Client: My target is the phage protein Gp138 N-terminal domain-containing protein from Thalassospira: MSEYFARSALMQAVKDRLEVKPDRPEIVIGRISEIPAESLPAISIYAPVDNMEPKGAFWEFDASVNLNIEVHCQVAEGWCAAAEQETQSIIFTLFADGSFRRLWKKPPSISIKQFVSDKGGPMVGEIITMSGELQRPRVISIDAGELQGIDIEQGAIDNESAG

The starting design is a 72-residue minibinder: SIREELMKIFDELEPYIEKLVEASKDGDEKVMEEILKLWFFFAFNGGRGHPAYKKLWDALQDMDEIKLERAN

Structure prediction before any mutation:
């Protein structure tokens, strides 16, 4: 449950950070079937659900994520250079930001691939994939007494504080 | 091979990286940008297993902690 919210927070933090630059393409969260031509160039952010592994306590999860940032361009002369420039700008903007770097337990792996799409007309671009483990989000919590599938004594969690 | 030549370049960069990491303790934004560029160079050229890759990342994180302390 809490890692679900961490994924949404990650995508929103990325969108918010990238939108600081005023001339950046429109950013959409979520993978959609097509991006309207009048909205190109555009940036799409999505992070598919990965397996979660608990880290001791129920509300403490190490999560593996695949953060995808797609830069979509219309097919036009020079699109390769434009996509590369936007991709480089996105990567530098994010990793120059300490708040973004603090989200990761350790350096994520980064890959960049070109793509061609014919949904809603020819589209080309690049996909940035950042894969790694997130640190636990500080603000996402579930009351300990509401743990699903676990019979928890009301004071038992407080008793775990002994080192 | 190209991979073997890149590993030699990574090793040759270590003294420079050590100097950058030491300089990073001053919080200089230009040093941060240089460390970030080197971190990307390792990341995209097969250098993720090289010790300098983590050193560069840790330096970026240490600089961020300094920035957070001053903002608070």
């Amino acid at each position: 449950m809490s890692e679900y919210f961490a994924r949404s927070a990650l995508m929103q933090a990325v969108k918010d950070r990238l939108e600081v630059k005023p001339d950046r393409p429109e950013i959409v969260i979520g993978r959609i079937s097509e991006i309207p031509a009048e909205s190109l160039p555009a940036i799409s952010i999505y992070a598919p659900v990965d397996n979660m592994e608990p880290k001791g306590a129920f509300w403490e999860f190490d999560a593996s994520v695949n953060l995808n940032i797609e830069v979509h361009c219309q097919v036009a002369e020079g699109w390769c250079a434009a996509a590369e420039q936007e991709t480089q700008s996105i990567i530098f903007t994010l990793f120059a930001d300490g708040s973004f770097r603090r989200l990761w337990k350790k350096p994520p792996s980064i890959s960049i691939k070109q793509f061609v799409s014919d949904k809603g007309g020819p589209m080309v671009g690049e996909i940035i994939t950042m894969s790694g483990e997130l640190q636990r989000p500080r603000v996402i919590s579930i009351d300990a007494g509401e743990l699903q599938g676990i019979d928890i004594e009301q004071g038992a969690i407080d008793n775990e504080s002994a080192g | 091979s190209i991979r073997e030549e890149l590993m030699k370049i990574f090793d040759e960069l270590e003294p420079y990286i050590e100097k950058l990491v030491e300089a990073s303790k001053d919080g200089d934004e230009k040093v941060m940008e240089e460390i970030l560029k080197l971190w990307f160079f390792f990341a995209f050229n097969g250098g993720r297993g090289h010790p300098a890759y983590k050193k560069l990342w840790d330096a970026l994180q240490d600089m961020d902690e300094i920035k957070l302390e001053r903002a608070n």

How does it sit?

Consultant: Every structure and binding outcome here is computed, not measured. Residues I mention numbered 88 or higher are the target's; the rest, including all mutations, are the binder's.

From binder helix 2, M32, L36, K37, W39, F40 and F44 cover a hydrophobic target patch of I91, F92, F95, A96, P107, I110 and I112. On helix 3, Y53 meets P107, and W57 nestles among F95, R101 and the loop from W104 to P108. L60 and Q61 hydrogen-bond to R101, D64 forms a salt bridge with R102, and L68 leans on R102.

Client: I'm worried L to D at position 36, F to A at 40 and L to M at 68 might wreck binding. Should I be?

Consultant: Yes, binding is predicted to worsen greatly, with no reliable placement. L36 and F40 cover F92 and F95, where adding charge and removing a ring probably spoil the hydrophobic fit.

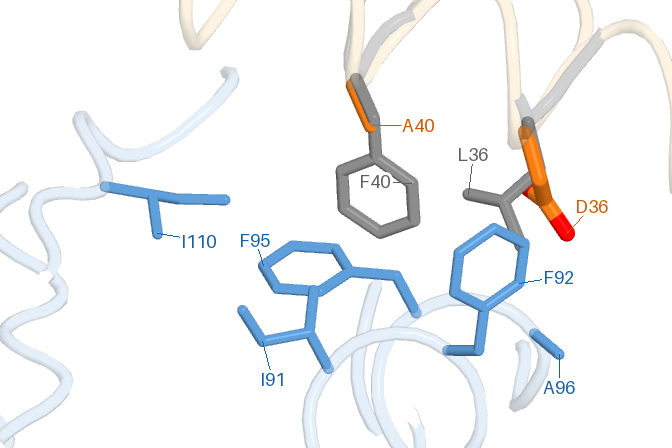
F to A at 40 and L to D at 36 near target F92 and F95, with old side chains gray, new ones orange and target residues blue. In every panel, a dashed line is a polar contact in that particular model; the text follows the consensus of the predictions, so the two can differ.

Client: If built, would a mutant with F to N at position 44, L to K at 60 and Q to K at 61 beat the running best?

Consultant: Probably not; it should fall far short, and its position is uncertain. The ring against I110 and I112 goes, and the lysines may repel R101.

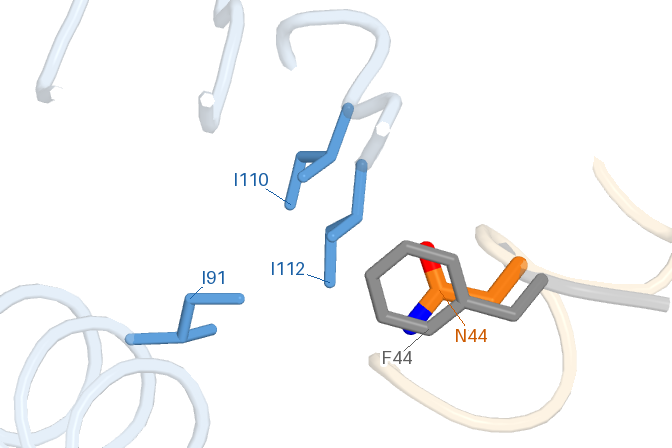
F to N at 44 near target I91, I110 and I112.

Client: Are L to V at position 36, F to R at 40 and D to P at 64 likely to hurt the interaction?

Consultant: Yes, the predicted damage is severe, leaving no clear binding mode. Arginine brings charge to the hydrophobic patch, while proline cannot pair with R102 and may distort helix 3.

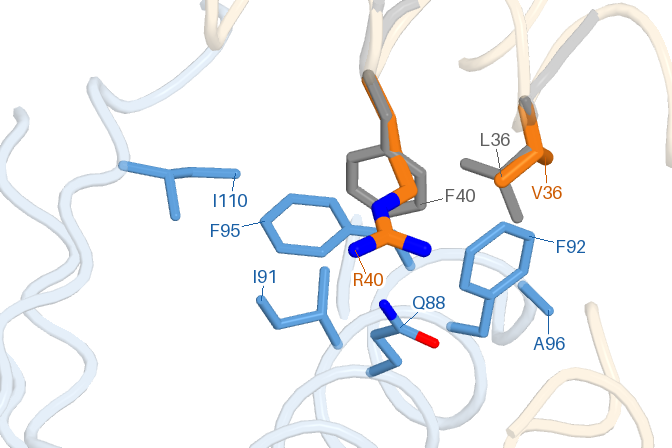
F to R at 40 and L to V at 36 near target I91, F92 and F95.

Client: Does the mutant with L to D at position 36, R to M at 48 and D to E at 64 bind more tightly?

Consultant: No, far less tightly in the prediction, which cannot place it reliably. R48 only grazes S109 and glutamate keeps the charge at 64, so I suspect aspartate facing F92 and F95.

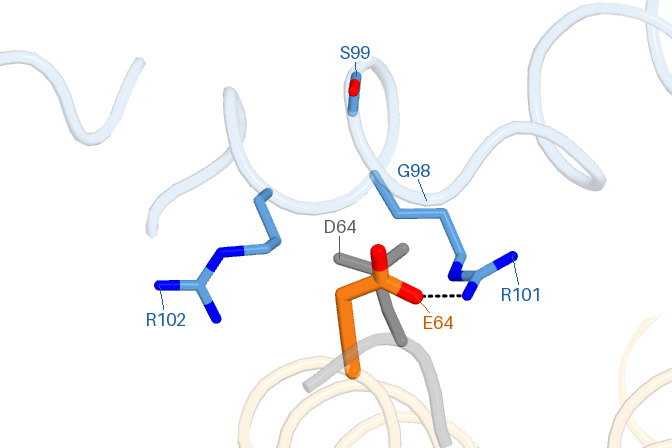
D to E at 64 near target R101 and R102.

Client: Do W to F at position 39 and E to A at 69 give better affinity?

Consultant: Yes, better predicted affinity, making this the running best. The smaller ring keeps F95 and P107 but releases I110, and position 69 has no lasting contact either way. The contacts don't explain the gain.

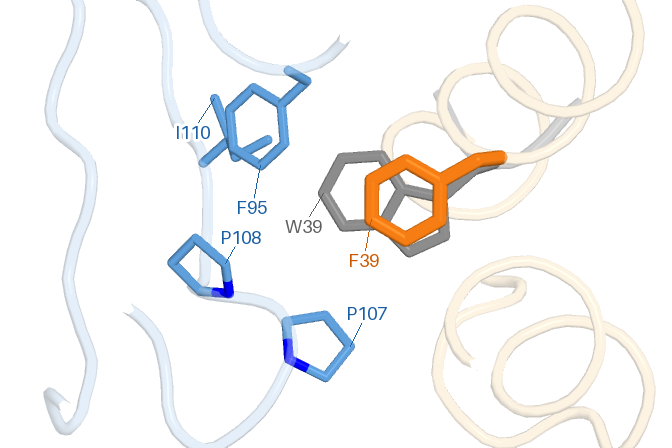
W to F at 39 near target F95, P107 and I110.

Client: Should I worry about M to E at position 32, F to L at 40 and R to Q at 48?

Consultant: No, predicted binding is about level, so the running best stays. Position 32 trades A96 for a salt bridge with R101. L40 keeps I91, F92 and F95 but loses I110, while Q48 keeps the hydrogen bond to I110's backbone and drops that to S109. Gains and losses may cancel.

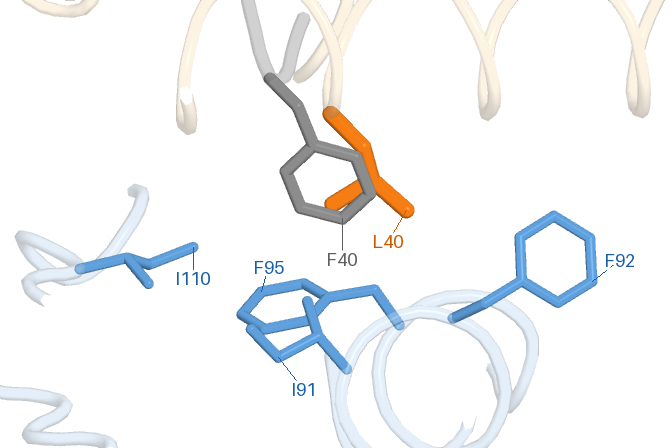
F to L at 40 near target I91, F92 and F95.

Client: Would R to Q at position 48, D to N at 58 and Q to I at 61 beat the running best?

Consultant: Probably not; expect it to fall far short. I61 touches R101 without glutamine's hydrogen bonds, Q48 loses S109, and helix 2 sheds some contacts. Position 58 stays off the target, and no single mutation can be blamed.

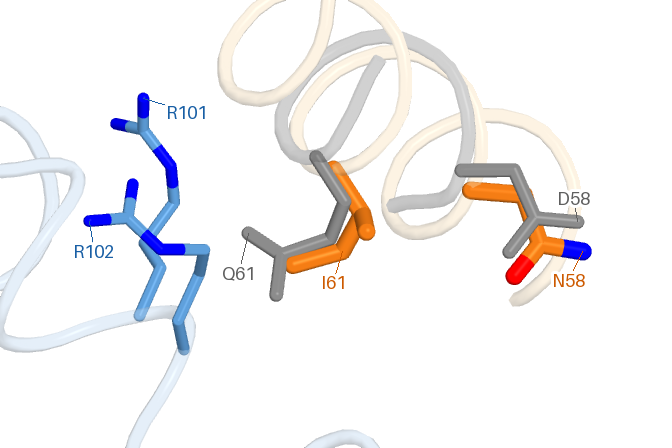
Q to I at 61 and D to N at 58, with target R101 and R102.

Client: Could you tell me whether K to L at position 37, L to Y at 60 and L to V at 68 hurt?

Consultant: They are predicted to hurt badly, with no dependable docking. Tyrosine may be too bulky where L60 meets R101, and valine may not reach R102.

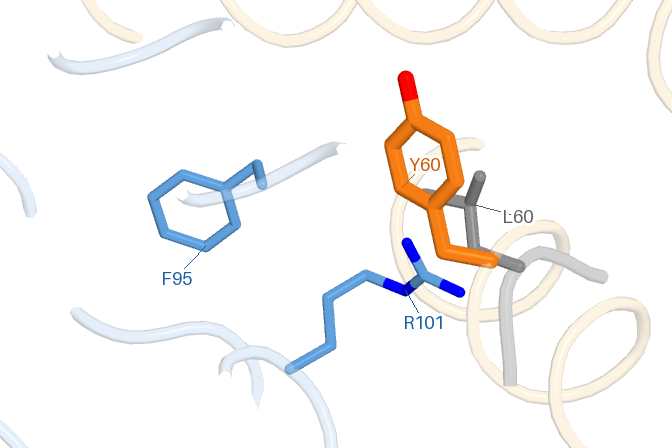
L to Y at 60 near target F95 and R101.

Client: Do F to L at position 40, A to I at 43 and R to Q at 48 tighten binding?

Consultant: Yes, modelled binding is tighter, and all three join the running best. I43 reaches I110, which alanine does not, and Q48 lies against I110 while retaining the backbone hydrogen bond. L40 covers just I91 and F92, and F44 gains Q88 and I91. Better coverage of I110 plausibly helps, though no mutant isolates it.

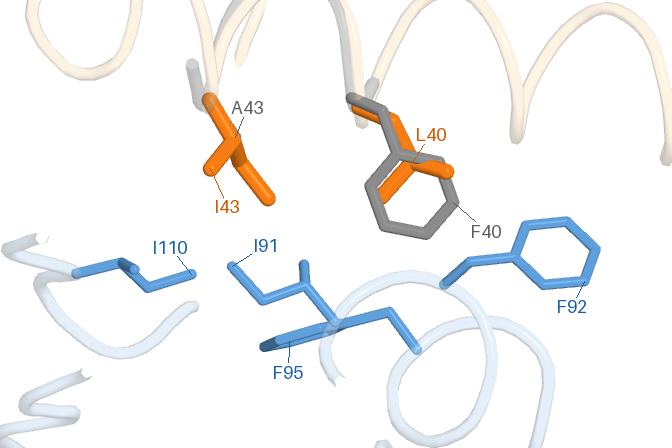
F to L at 40 and A to I at 43 near target I91, F92 and I110.

Client: Do L to A at position 40, Q to L at 48 and L to Y at 60 improve affinity?

Consultant: No, computed affinity is far poorer and the arrangement unclear. Alanine offers I91 and F92 little, leucine's side chain cannot hydrogen-bond to I110, and tyrosine may again crowd R101.

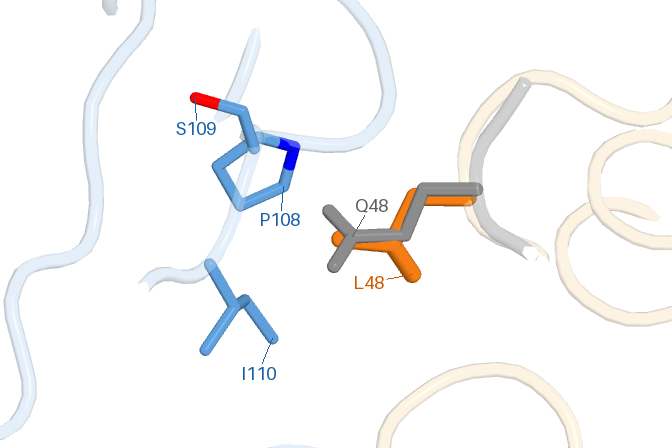
Q to L at 48 near target P108, S109 and I110.

Client: I'm worried about W to I at position 57 with L to Q at 60. Should I be?

Consultant: Yes, predicted binding falls sharply, with no trustworthy placement. Isoleucine probably cannot span F95, R101 and the target loop as tryptophan does, and position 60 turns polar beside R101.

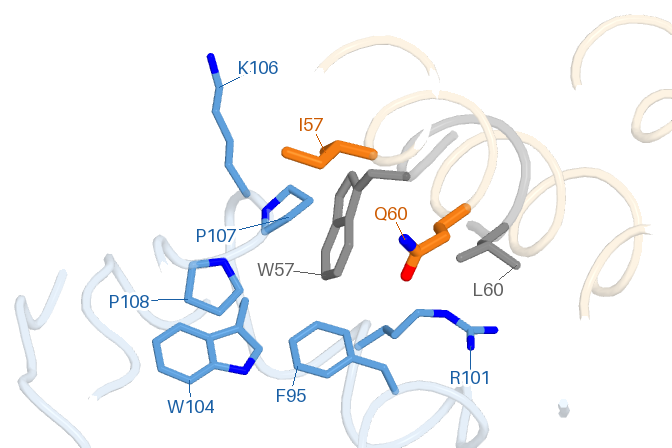
W to I at 57 and L to Q at 60 near target F95, R101, W104 and P107.

Client: Would a mutant with L to N at position 60 and Q to G at 61 outdo the running best?

Consultant: Probably not; it is predicted to trail far behind. Both positions largely let go of R101, the binder shifts, and D64 loses its salt bridges to R101 and R102. New backbone hydrogen bonds to R101 apparently don't compensate.

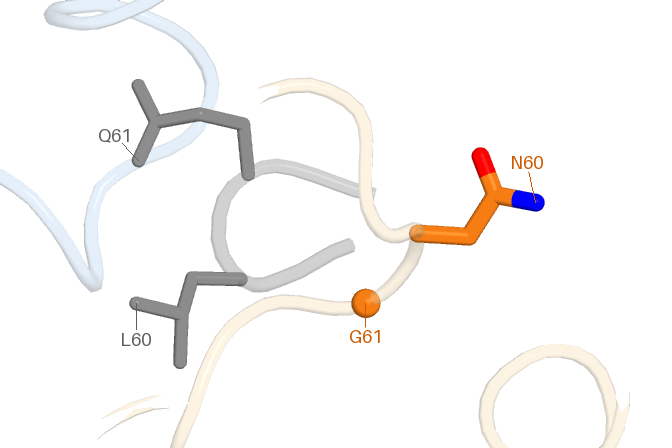
Q to G at 61 and L to N at 60, with no target residue close enough to draw.

Client: Are F to V at position 44 and Y to T at 53 likely to hurt?

Consultant: Yes, the modelled interaction weakens. V44 keeps I112 but misses Q88 and I91, T53 leaves P107, and Q48 loses I110. The smaller side chains seem to lack reach.

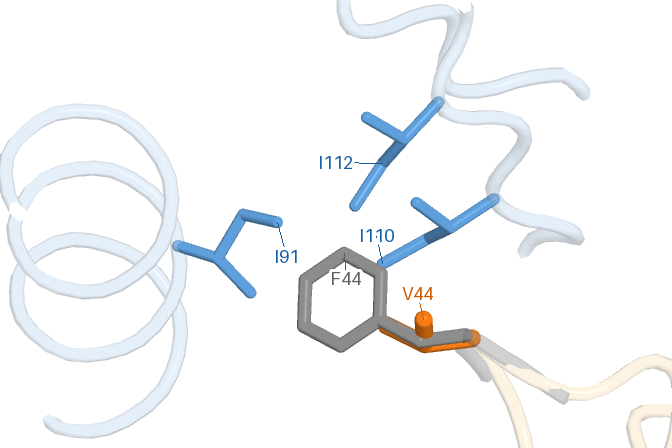
F to V at 44 near target I91, I110 and I112.

Client: Does the mutant with F to L at position 39 and L to F at 60 bind more tightly?

Consultant: No, it is expected to bind far less tightly, without a settled position. Losing the ring against F95 could matter, as could forcing one beside R101.

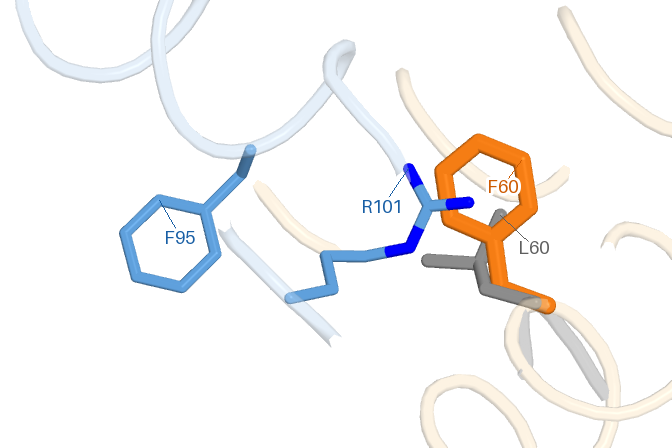
L to F at 60 near target F95 and R101.

Client: Do K to E at position 54, Q to I at 61 and D to N at 62 raise affinity?

Consultant: No, predicted affinity is about equal, so none is kept. I61 exchanges hydrogen bonds to R101 for nonpolar contact with both R101 and R102, and D64 loses its bridge to R102. Positions 54 and 62 stay off the target.

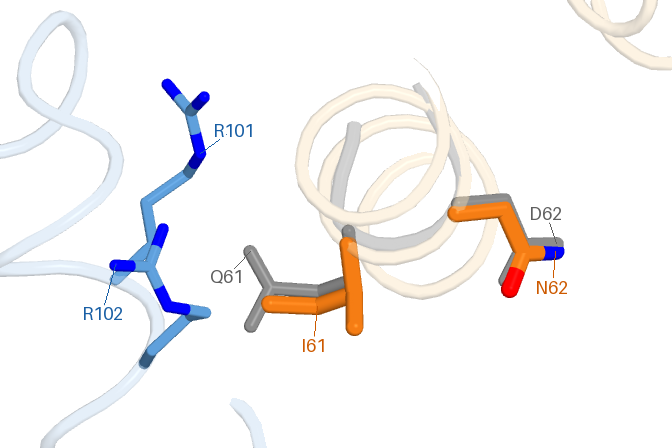
Q to I at 61 and D to N at 62, with target R101 and R102.

Client: Might G to A at position 27, K to G at 37 and Q to I at 61 wreck binding?

Consultant: No, they are predicted to enhance it, and this becomes the running best. I61 again lies along both arginines, and D64 touches R102 while bridging only R101. Positions 27 and 37 make no lasting contact before or after, so the advantage over the previous mutant is unexplained.

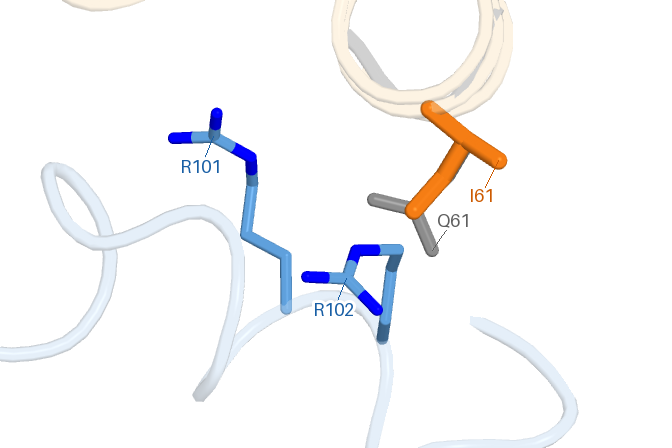
Q to I at 61 near target R101 and R102.

Client: Would I to L at position 61 with D to N at 64 beat that?

Consultant: Probably not; it should fall far short. The binder shifts, L61 loses R102, and neutral N64 cannot keep the salt bridge to R101.

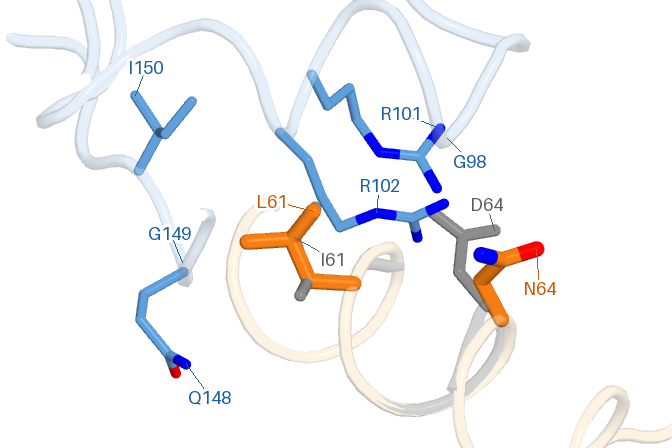
D to N at 64 and I to L at 61 near target G98, R101 and R102.

Client: Is D to N at position 64 with E to D at 65 likely to hurt?

Consultant: Yes, greatly, by prediction. D65 gains a salt bridge to R102, but N64 only brushes the arginines and L68 leaves R102. Both N64 mutants suggest that the charge at 64 matters, though neither isolates it.

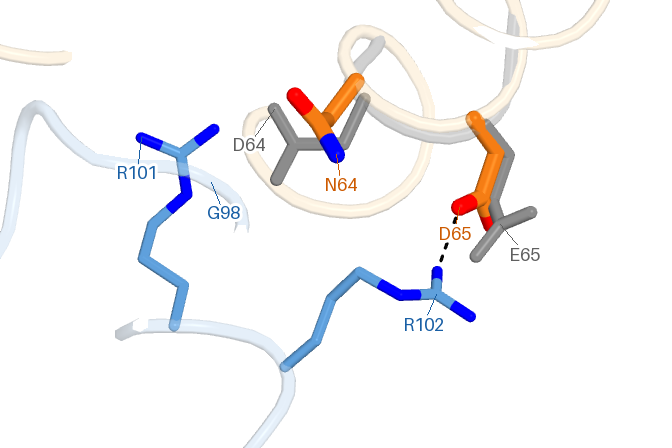
D to N at 64 and E to D at 65 near target R101 and R102.

Client: Do Y to I at position 53, W to E at 57 and E to W at 65 give better affinity?

Consultant: No, far poorer predicted affinity, with no convincing placement. Both rings against P107 disappear, and glutamate probably suits W57's largely nonpolar niche badly.

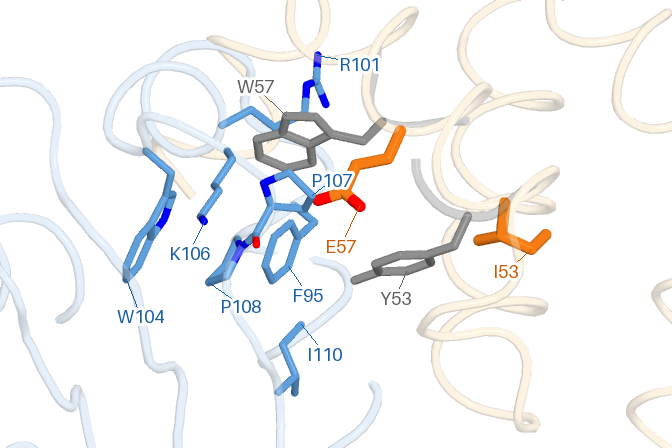
W to E at 57 and Y to I at 53 near target F95, W104 and P107.

Client: Which design is best overall?

Consultant: The one carrying A27, G37, F39, L40, I43, Q48, I61 and A69, predicted to bind far better than the start through a confidently modelled interface: SIREELMKIFDELEPYIEKLVEASKDADEKVMEEILGLFLFFIFNGGQGHPAYKKLWDALIDMDEIKLARAN

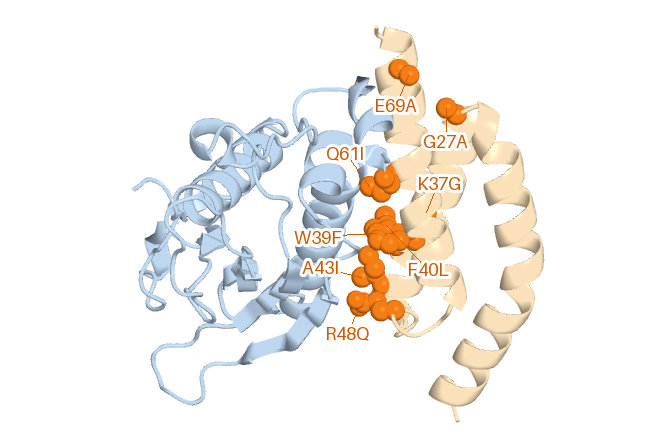
The final complex, with the target pale blue, the binder pale orange and side chains that differ from the start as orange spheres.

Client: So what does this target want?

Consultant: The predictions favor hydrophobic residues along helix 2: L36, F39 and L40 over F92, F95 and A96, I43 on I110, and a large F44 across Q88, I91 and I112. Position 48 suits a hydrogen-bonding partner for I110's backbone. On helix 3, they favor aromatic Y53 and W57 against the P107 loop, aliphatic L60, I61 and L68 along R101 and R102, and acidic D64 paired with R101. Glutamine also serves at 61.

They disfavor charge at 36 or 40, alanine at 40, smaller residues at 44, 53 or 57, aromatic or polar replacements at 60, and a neutral residue at 64. Because the mutations come in groups, each preference is an inference.